Mutations in a minibinder against TsaB

The target is the tRNA threonylcarbamoyladenosine biosynthesis protein TsaB from Pseudomonadota.

Target sequence: MVAARFILAISTSSGVAKVAAAAEPLDSGAAAQTLFNYEIVDYKSQSAQLLPKLEQHLQAAGLQATQCAAIAADIGPGGFTSLRTACGIAQGLAVAWQVPVVTLTSFECMLPQLEQAEPLAVLIDARLNEIYAAKIQRSAQGTQWVEPPYLLAMNALPNLQGPAVCDAHLFALLASPVSGIRQGEVSAVQLACLAWQEFNAGRVATPFDCQPLYVRDKVAQTTSERLALKHGAV

Starting binder sequence: SDPSAIFDFAENFFDMDDLTKEEKKLFKKLKKLVEDGKYDKLKKEVKKNKKEHPEFVEKVSLIVGLLEYYLKYQEEKK

Predicted starting complex, target first:
């Protein structure tokens, strides 16, 4: 009897380390069953606790590394320092377990479903009164970038058209409800499920290709912008 | 399947420019210990430097953890 496979997903773009494992679905359109998930909220504890807690959960679930099909990584945008650490862990695990990586953005990790009937704007607090924004629609063929990632000024938010989802931090900053914007969150469970779709379609990457997504223009940054990025304000 | 490759990925994500001269020397020493297969010496060296270089050791302990996953996986394949 062939043991069930799983994908391990790692996300830190929200500032919380979120780890999930999802079993291979019966067909490529079904949501994968969650085998475990855990979070590490304390930023200072993430690098020290992520792997020990992973070992505990793998053991409790009776999962061996040889059952892993891929490592799924949330490449951001998001907290700069934590993204580098998460990508490094994903690369290291992929090398250690000899599996490919599936990279997905924090925009995709915020999608409420595996597929959308219409494009959805995804908004992530970028600090400094700016917003990482994209408009995307997922199908079985992957992500369509109707509007590729860009920086949106906070004061331009009322001009946004159509349905939107935003992270909890941005939602809390809204002085009053902006029509059509719902609160969502980056989900490692969603990341793992989307990663099964990517894996089954052959859309995988090598560990070397697992690099953080940087949306801000690095050339003309002010000292304040560099400090904010370095300390995870983005 | 070379375990020292884990060090190469860590170099890309630890930002070597943030390390002191002493920490850069220590990183190279630890990488050579892995290349030479001296894992017990690696762990001792990391522990030895925790007091003077706590942030560096915390980051390197992540590399050691990934190395242990690599070694465990090799045993599981046997």
């Amino acid at each position: 009897m062939v043991a069930a496979r799983f994908i391990l997903a790692i996300s830190t773009s929200s500032g919380v380390a979120k780890v999930a494992a999802a079993a291979e679905p019966l067909d490529s359109g079904a949501a994968a069953q969650t085998l475990f998930n855990y979070e590490i909220v304390d930023y200072k504890s993430q690098s020290a606790q992520l792997l020990p807690k992973l070992e505990q959960h793998l053991q409790a679930a009776g999962l061996q590394a040889t059952q892993c099909a891929a490592i799924a990584a949330d490449i951001g945008p998001g907290g700069f320092t934590s993204l580098r650490t998460a990508c490094g862990i994903a690369q290291g695990l992929a090398v250690a377990w000899q599996v490919p990586v599936v990279t997905l953005t924090s925009f995709e990790c915020m999608l409420p479903q595996l597929e959308q009937a219409e494009p959805l704007a995804v908004l992530i607090d970028a600090r400094l009164n700016e917003i990482y924004a994209a408009k995307i629609q997922r199908s079985a063929q992957g992500t369509q970038w109707v509007e590729p990632p860009y920086l949106l000024a906070m004061n331009a938010l009322p001009n946004l058209q159509g349905p939107a989802v935003c992270d909890a931090h941005l939602f809390a900053l809204l002085a009053s409800p902006v029509s059509g914007i719902r609160q969502g969150e980056v989900s490692a469970v969603q990341l793992a499920c989307l990663a099964w779709q990517e894996f089954n379609a052959g859309r995988v990457a090598t560990p070397f290709d697992c690099q953080p997504l940087y949306v801000r223009d690095k050339v003309a940054q002010t000292t304040s912008e560099r400090l904010a990025l370095k300390h995870g304000a983005v | 399947s070379d375990p020292s490759a884990i060090f190469d990925f860590a170099e890309n994500f630890f930002d070597m420019d943030d390390l002191t001269k002493e920490e850069k020397k220590l990183f190279k020493k630890l990488k050579k210990l892995v290349e030479d297969g001296k894992y017990d010496k690696l762990k001792k060296e990391v522990k030895k430097n925790k007091k003077e270089h706590p942030e560096f050791v915390e980051k390197v302990s992540l590399i050691v953890g990934l190395l242990e996953y690599y070694l465990k996986y090799q045993e599981e394949k046997k």

Every structure and every judgment of binding here comes from computation, not from experiment.

The first design, F13M/K77N, leaves predicted binding essentially unchanged. In the binder's first helix, methionine keeps the phenylalanine's contact with target G88 and also reaches T85. In the fourth helix, the shorter N77 loses the lysine's hydrogen bond to target Q98, and binder Y73 loses its bond to the backbone of target W97. Gains and losses may offset each other, and the starting sequence remains the working design.

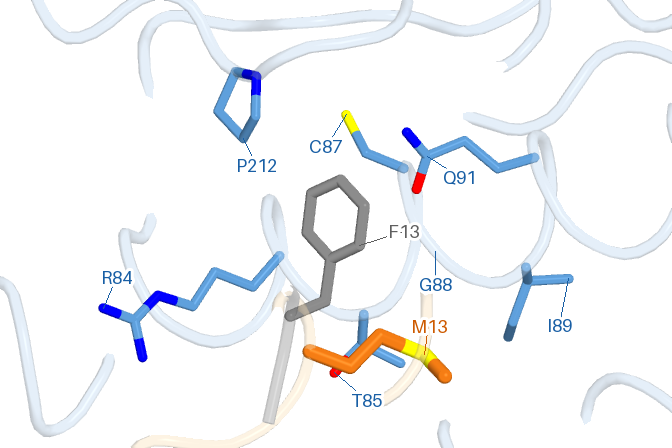
F13M near target T85 and G88, with the old side chain in gray, the new one in orange and target residues in blue. Each close-up shows one of several predicted models, with close polar atoms joined by dashes; the text goes by what most predictions agree on, which may be fewer bonds.

With L62N/Y70F, predicted binding is greatly improved. In the fourth helix, L62 lies against target L51 and I89, whereas asparagine hydrogen-bonds to the side chain and backbone of target S47. F70 rests on target A96 as the tyrosine did, and binder A5 and I6 now meet target V95. The new polar pairing is a plausible cause, but neither mutation is tested alone. Both enter the working design.

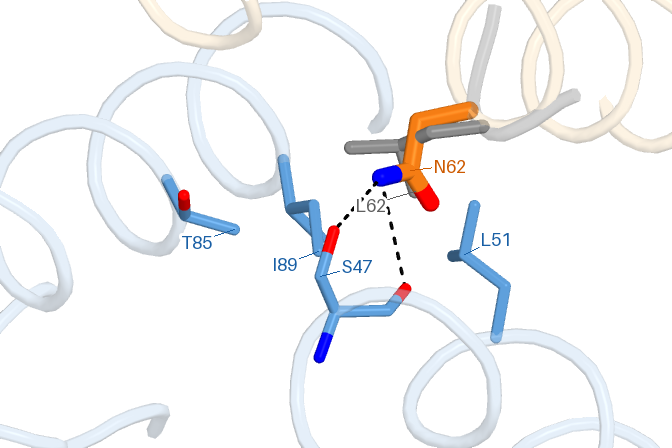
L62N with target S47, L51, T85 and I89.

Y69R comes out level in the prediction. This fourth-helix tyrosine lies among target L51, L54, E55, L93 and W97 and hydrogen-bonds to the target backbone. Arginine keeps the L93 contact and forms a salt bridge with E55, which may compensate for the lost ring. The tyrosine stays.

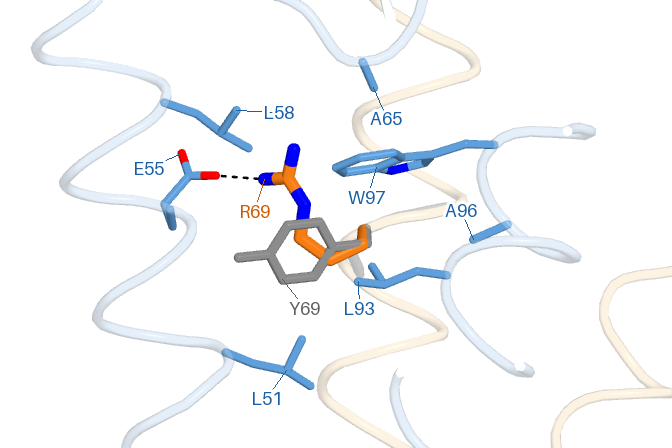
Y69R among target L51, E55, L93 and W97.

D8E makes no appreciable difference to predicted binding and is not adopted. The first-helix aspartate has no consistent partner, while glutamate, one methylene longer, reaches target F208. That added contact brings no evident benefit.

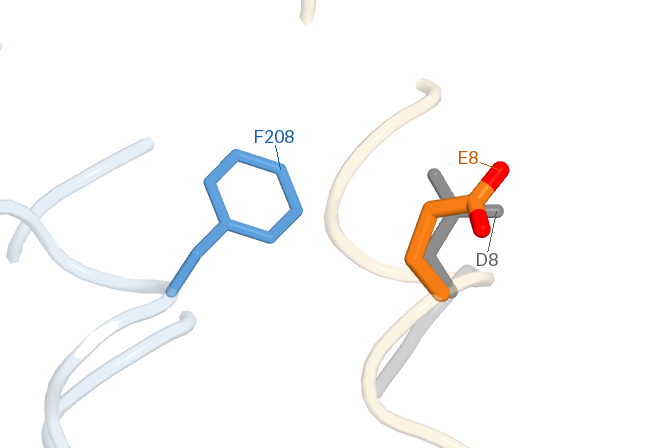
D8E beside target F208.

N12W/L66G is computed to be highly unfavorable, and the binder can no longer be placed reliably on the target. In the working design, N12 sits against target R84 and G88 and hydrogen-bonds to Q91, while binder L66 covers target L51, G92 and L93. Glycine removes that hydrophobic cover and may loosen the fourth helix, and tryptophan may be too bulky for its site. Either could be responsible.

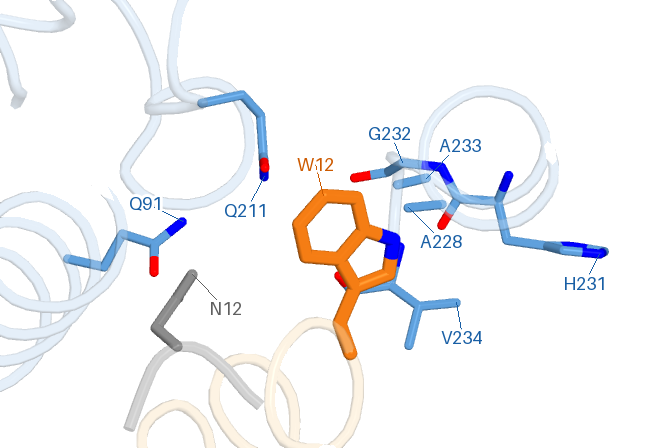
N12W laid onto the earlier design's pose, near target Q91, Q211 and H231.

Y73K is predicted to destabilize the complex severely, leaving its geometry uncertain. The fourth-helix tyrosine nestles among target A65, T66, W97 and Q98 and hydrogen-bonds to the W97 backbone. A flexible, charged lysine is probably a poor substitute for a broad ring at this site.

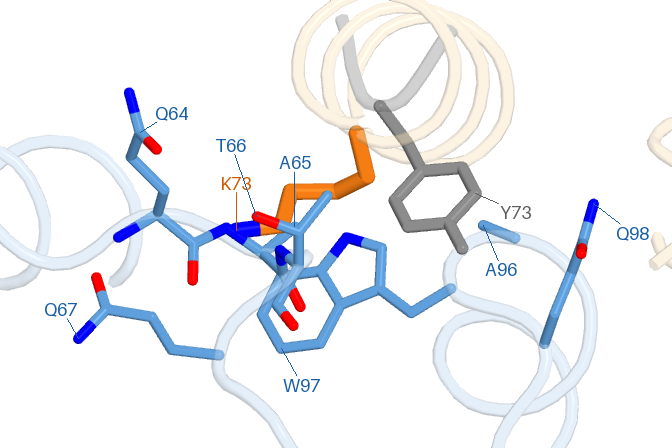
Y73K laid onto the earlier design's pose, with target A65, T66, W97 and Q98.

E11P comes out ahead in the prediction and joins the working design. Both residues hydrogen-bond through the backbone to target R84, so the contacts do not explain the gain. Proline restricts backbone motion and may favor a useful shape in this part of the first helix.

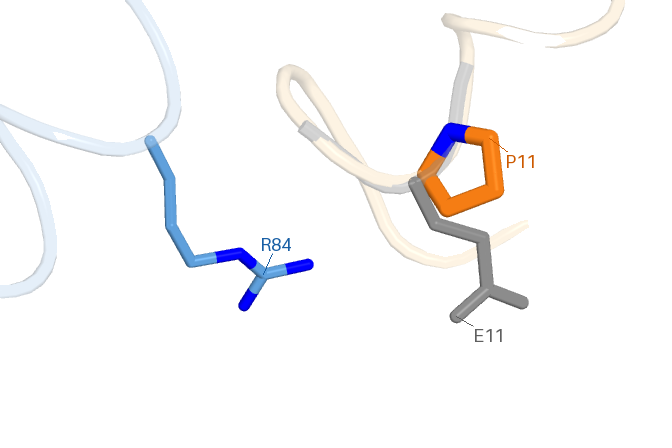
E11P beside target R84.

D8E, now made in the presence of P11, is far inferior by the score and is dropped. Aspartate only grazes target F208, and glutamate lies more fully against it. The same glutamate contact was neutral earlier, so it does not account for this large loss.

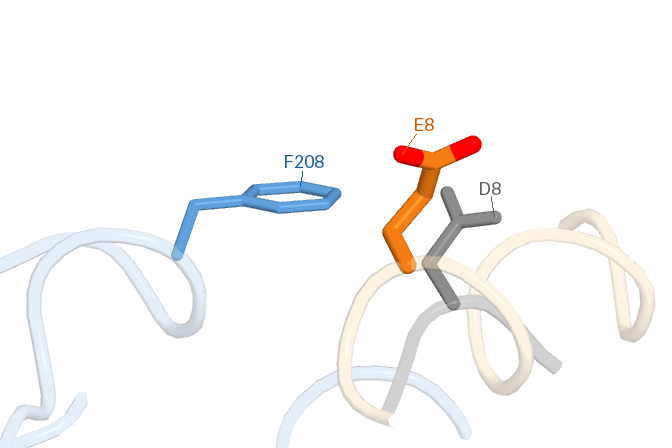
D8E and target F208.

With I6W, predicted binding is reduced. Isoleucine in the first helix touches target V95, and tryptophan spreads across G92, V95 and A96. Binder D15 gains a salt bridge to target R84, but binder A5, F9 and N12 lose their packing against target V95, F208 and R84, respectively. The large ring appears to win its contacts at its neighbors' expense.

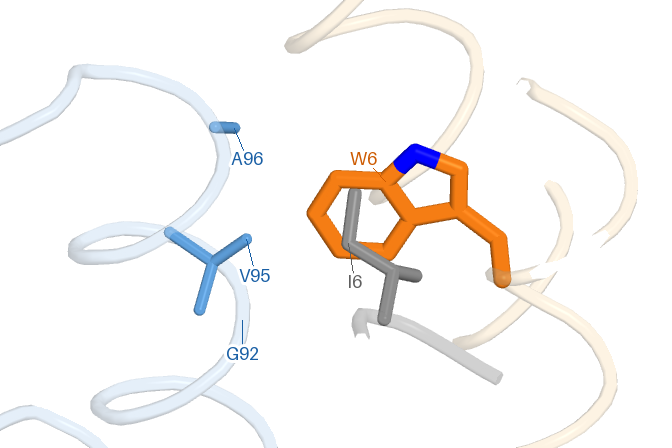
I6W with target G92, V95 and A96.

S61A/Q74M is computed to be neutral and is not retained. In the fourth helix, S61 skims target A48 and Q74 skims target Q98, while neither replacement finds a lasting partner. Both positions seem peripheral.

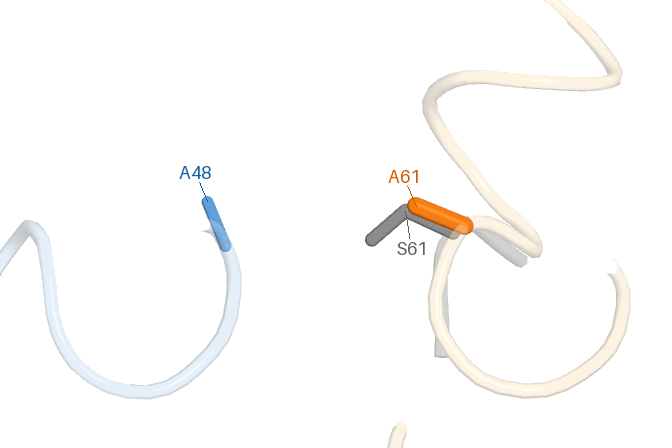
S61A beside target A48.

D8E/S61A ties with the working design in the prediction, and neither mutation is kept. Binder E8 again meets target F208, and binder A61 makes only glancing contact with target A48. These contacts do not show why the pair escapes the penalty of D8E alone.

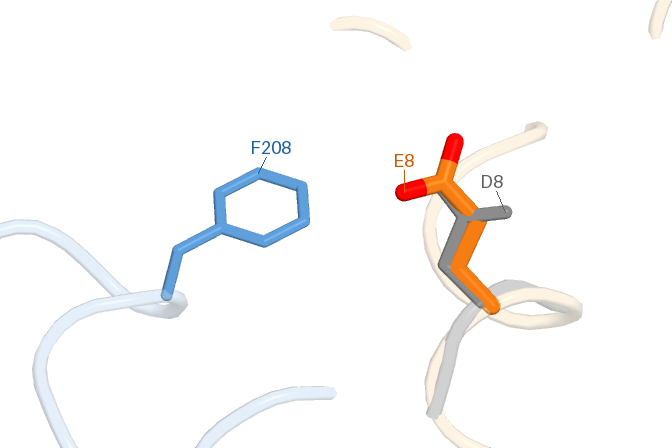
D8E next to target F208.

E22D/Y69R leaves predicted binding about where it was and is set aside. Position 22, in the binder's second helix, has no regular target contact with either acid. Binder R69 again trades the tyrosine's broad packing and backbone bonding for a salt bridge to target E55 while still touching L93, suggesting that the site accepts either chemistry.

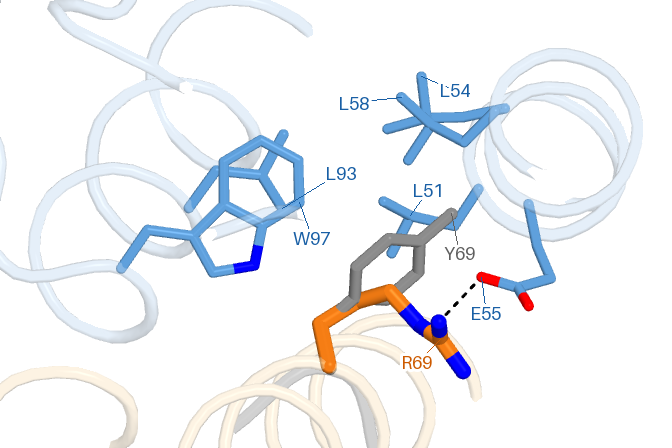
Y69R with target L51, L54, E55, L93 and W97.

For Y73F, predicted binding is essentially unchanged. Phenylalanine cannot hydrogen-bond to the backbone of target W97, but it still fits against A65, T66, W97 and Q98, and binder K77 regains its bond to target Q98. Read alongside Y73K, this suggests that the ring matters more than the hydroxyl. The working design keeps Y73.

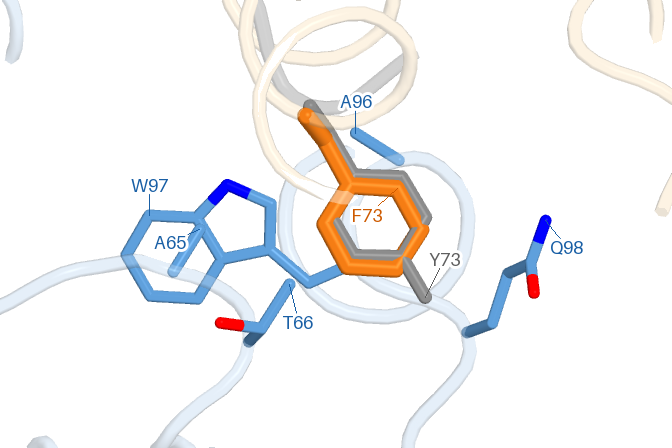
Y73F among target A65, T66, A96, W97 and Q98.

Q74Y is neither superior nor inferior by the score and is not carried forward. Glutamine brushes target Q98, whereas tyrosine has no persistent contact. Nearby, binder E76 gains hydrogen bonds to target T66 and binder Y73 loses its bond to target W97, with no evident net effect.

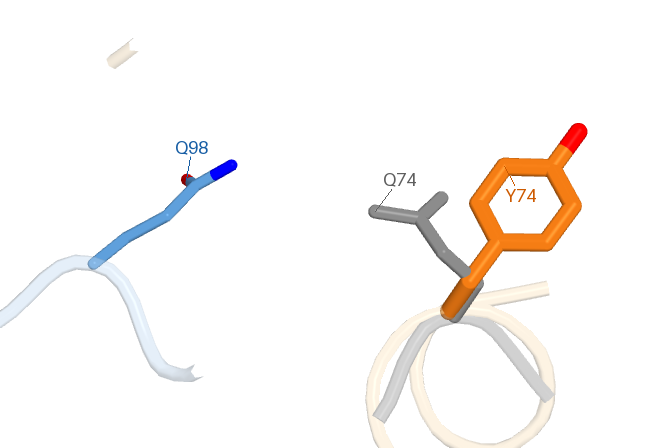
Q74Y beside target Q98.

F9H/K72L falls far behind in the prediction and yields no dependable model of the complex. Binder F9 normally lies against target Q91, G92, V95 and F208, a largely nonpolar patch likely to suit histidine less well. Binder K72 forms a salt bridge with target E55 that leucine cannot make. With both contacting helices altered, the loss cannot be assigned to one mutation.

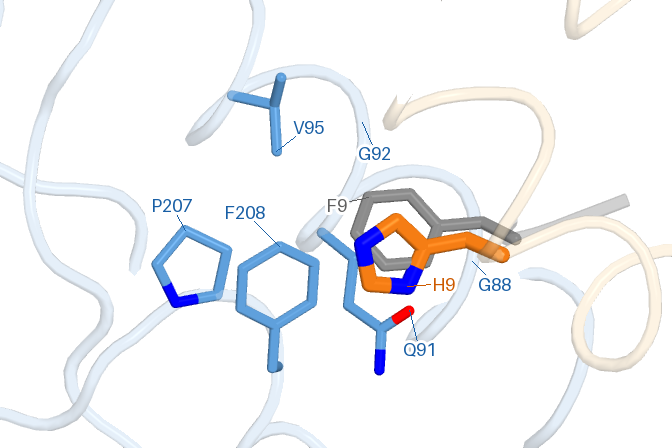
F9H with target Q91, G92, V95 and F208.

P3L is computed to be unfavorable. Proline near the start of the first helix lightly touches target V95, and leucine adds only a faint contact with target A96. The contacts offer little explanation, though proline may help define the beginning of the helix.

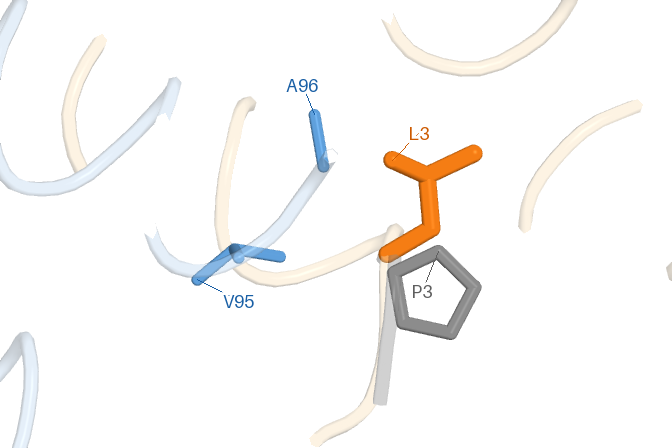
P3L near target V95 and A96.

N12Y is predicted neither to stabilize nor to destabilize the complex, so asparagine stays. Tyrosine preserves the contacts with target R84 and G88 and the hydrogen bond to Q91, and it also reaches C87. Position 12 can evidently hold a ring, which casts more suspicion on L66G in the earlier pair without clearing the larger tryptophan.

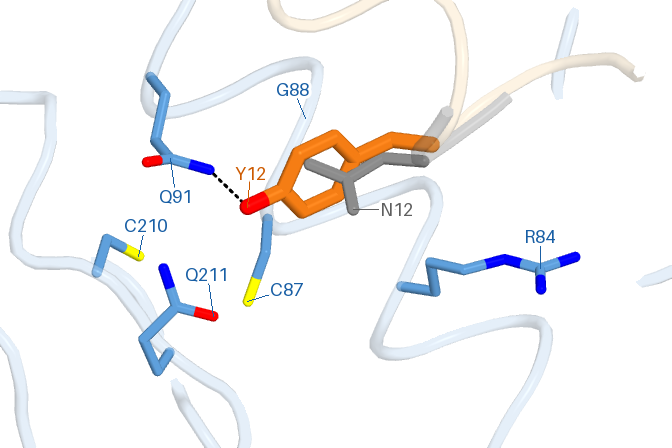
N12Y with target R84, C87, G88 and Q91.

D8E/Y69R finishes about even in the prediction and is not adopted. Binder E8 leans on target F208, binder R69 pairs with target E55 and touches L93, and binder I6 gains contact with target A96. Once more, arginine seems to be an alternative to tyrosine with no computed advantage.

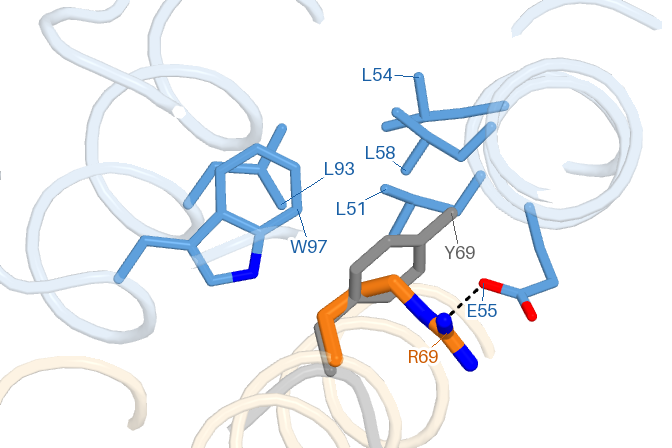
Y69R near target L51, E55, L93 and W97.

The best design overall carries E11P/L62N/Y70F. Its predicted binding is greatly improved over the start, and its interface is modelled with confidence.

Final binder sequence: SDPSAIFDFAPNFFDMDDLTKEEKKLFKKLKKLVEDGKYDKLKKEVKKNKKEHPEFVEKVSNIVGLLEYFLKYQEEKK

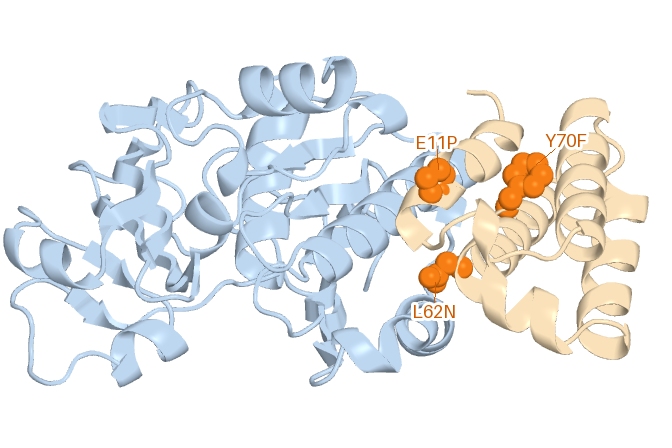
The whole final complex, with the target in pale blue, the binder in pale orange and the side chains changed by E11P/L62N/Y70F as orange spheres.

Against this target, the predictions favor a binder whose first and fourth helices present nonpolar side chains bordered by polar ones. On the first helix, A5, I6 and F9 gather around target V95, binder F13 covers target T85, G88 and I89, and either asparagine or tyrosine at position 12 bonds to target Q91. Proline is preferred over the alternatives tried at binder positions 3 and 11.

On the fourth helix, the favored design sets L66 against target L51, G92 and L93, and K72 against target E55. Binder position 69 accepts tyrosine or arginine, and position 73 appears to need an aromatic ring beside target W97. Binder N62 and F70 are favored as a pair, although the asparagine's bonds to target S47 are not among the final model's contacts.

The predictions argue against lysine at binder position 73, tryptophan at 6, and the pairs N12W/L66G and F9H/K72L. Glutamate at 8 is neutral at best, so reaching more of the target is not in itself a reason to enlarge a side chain.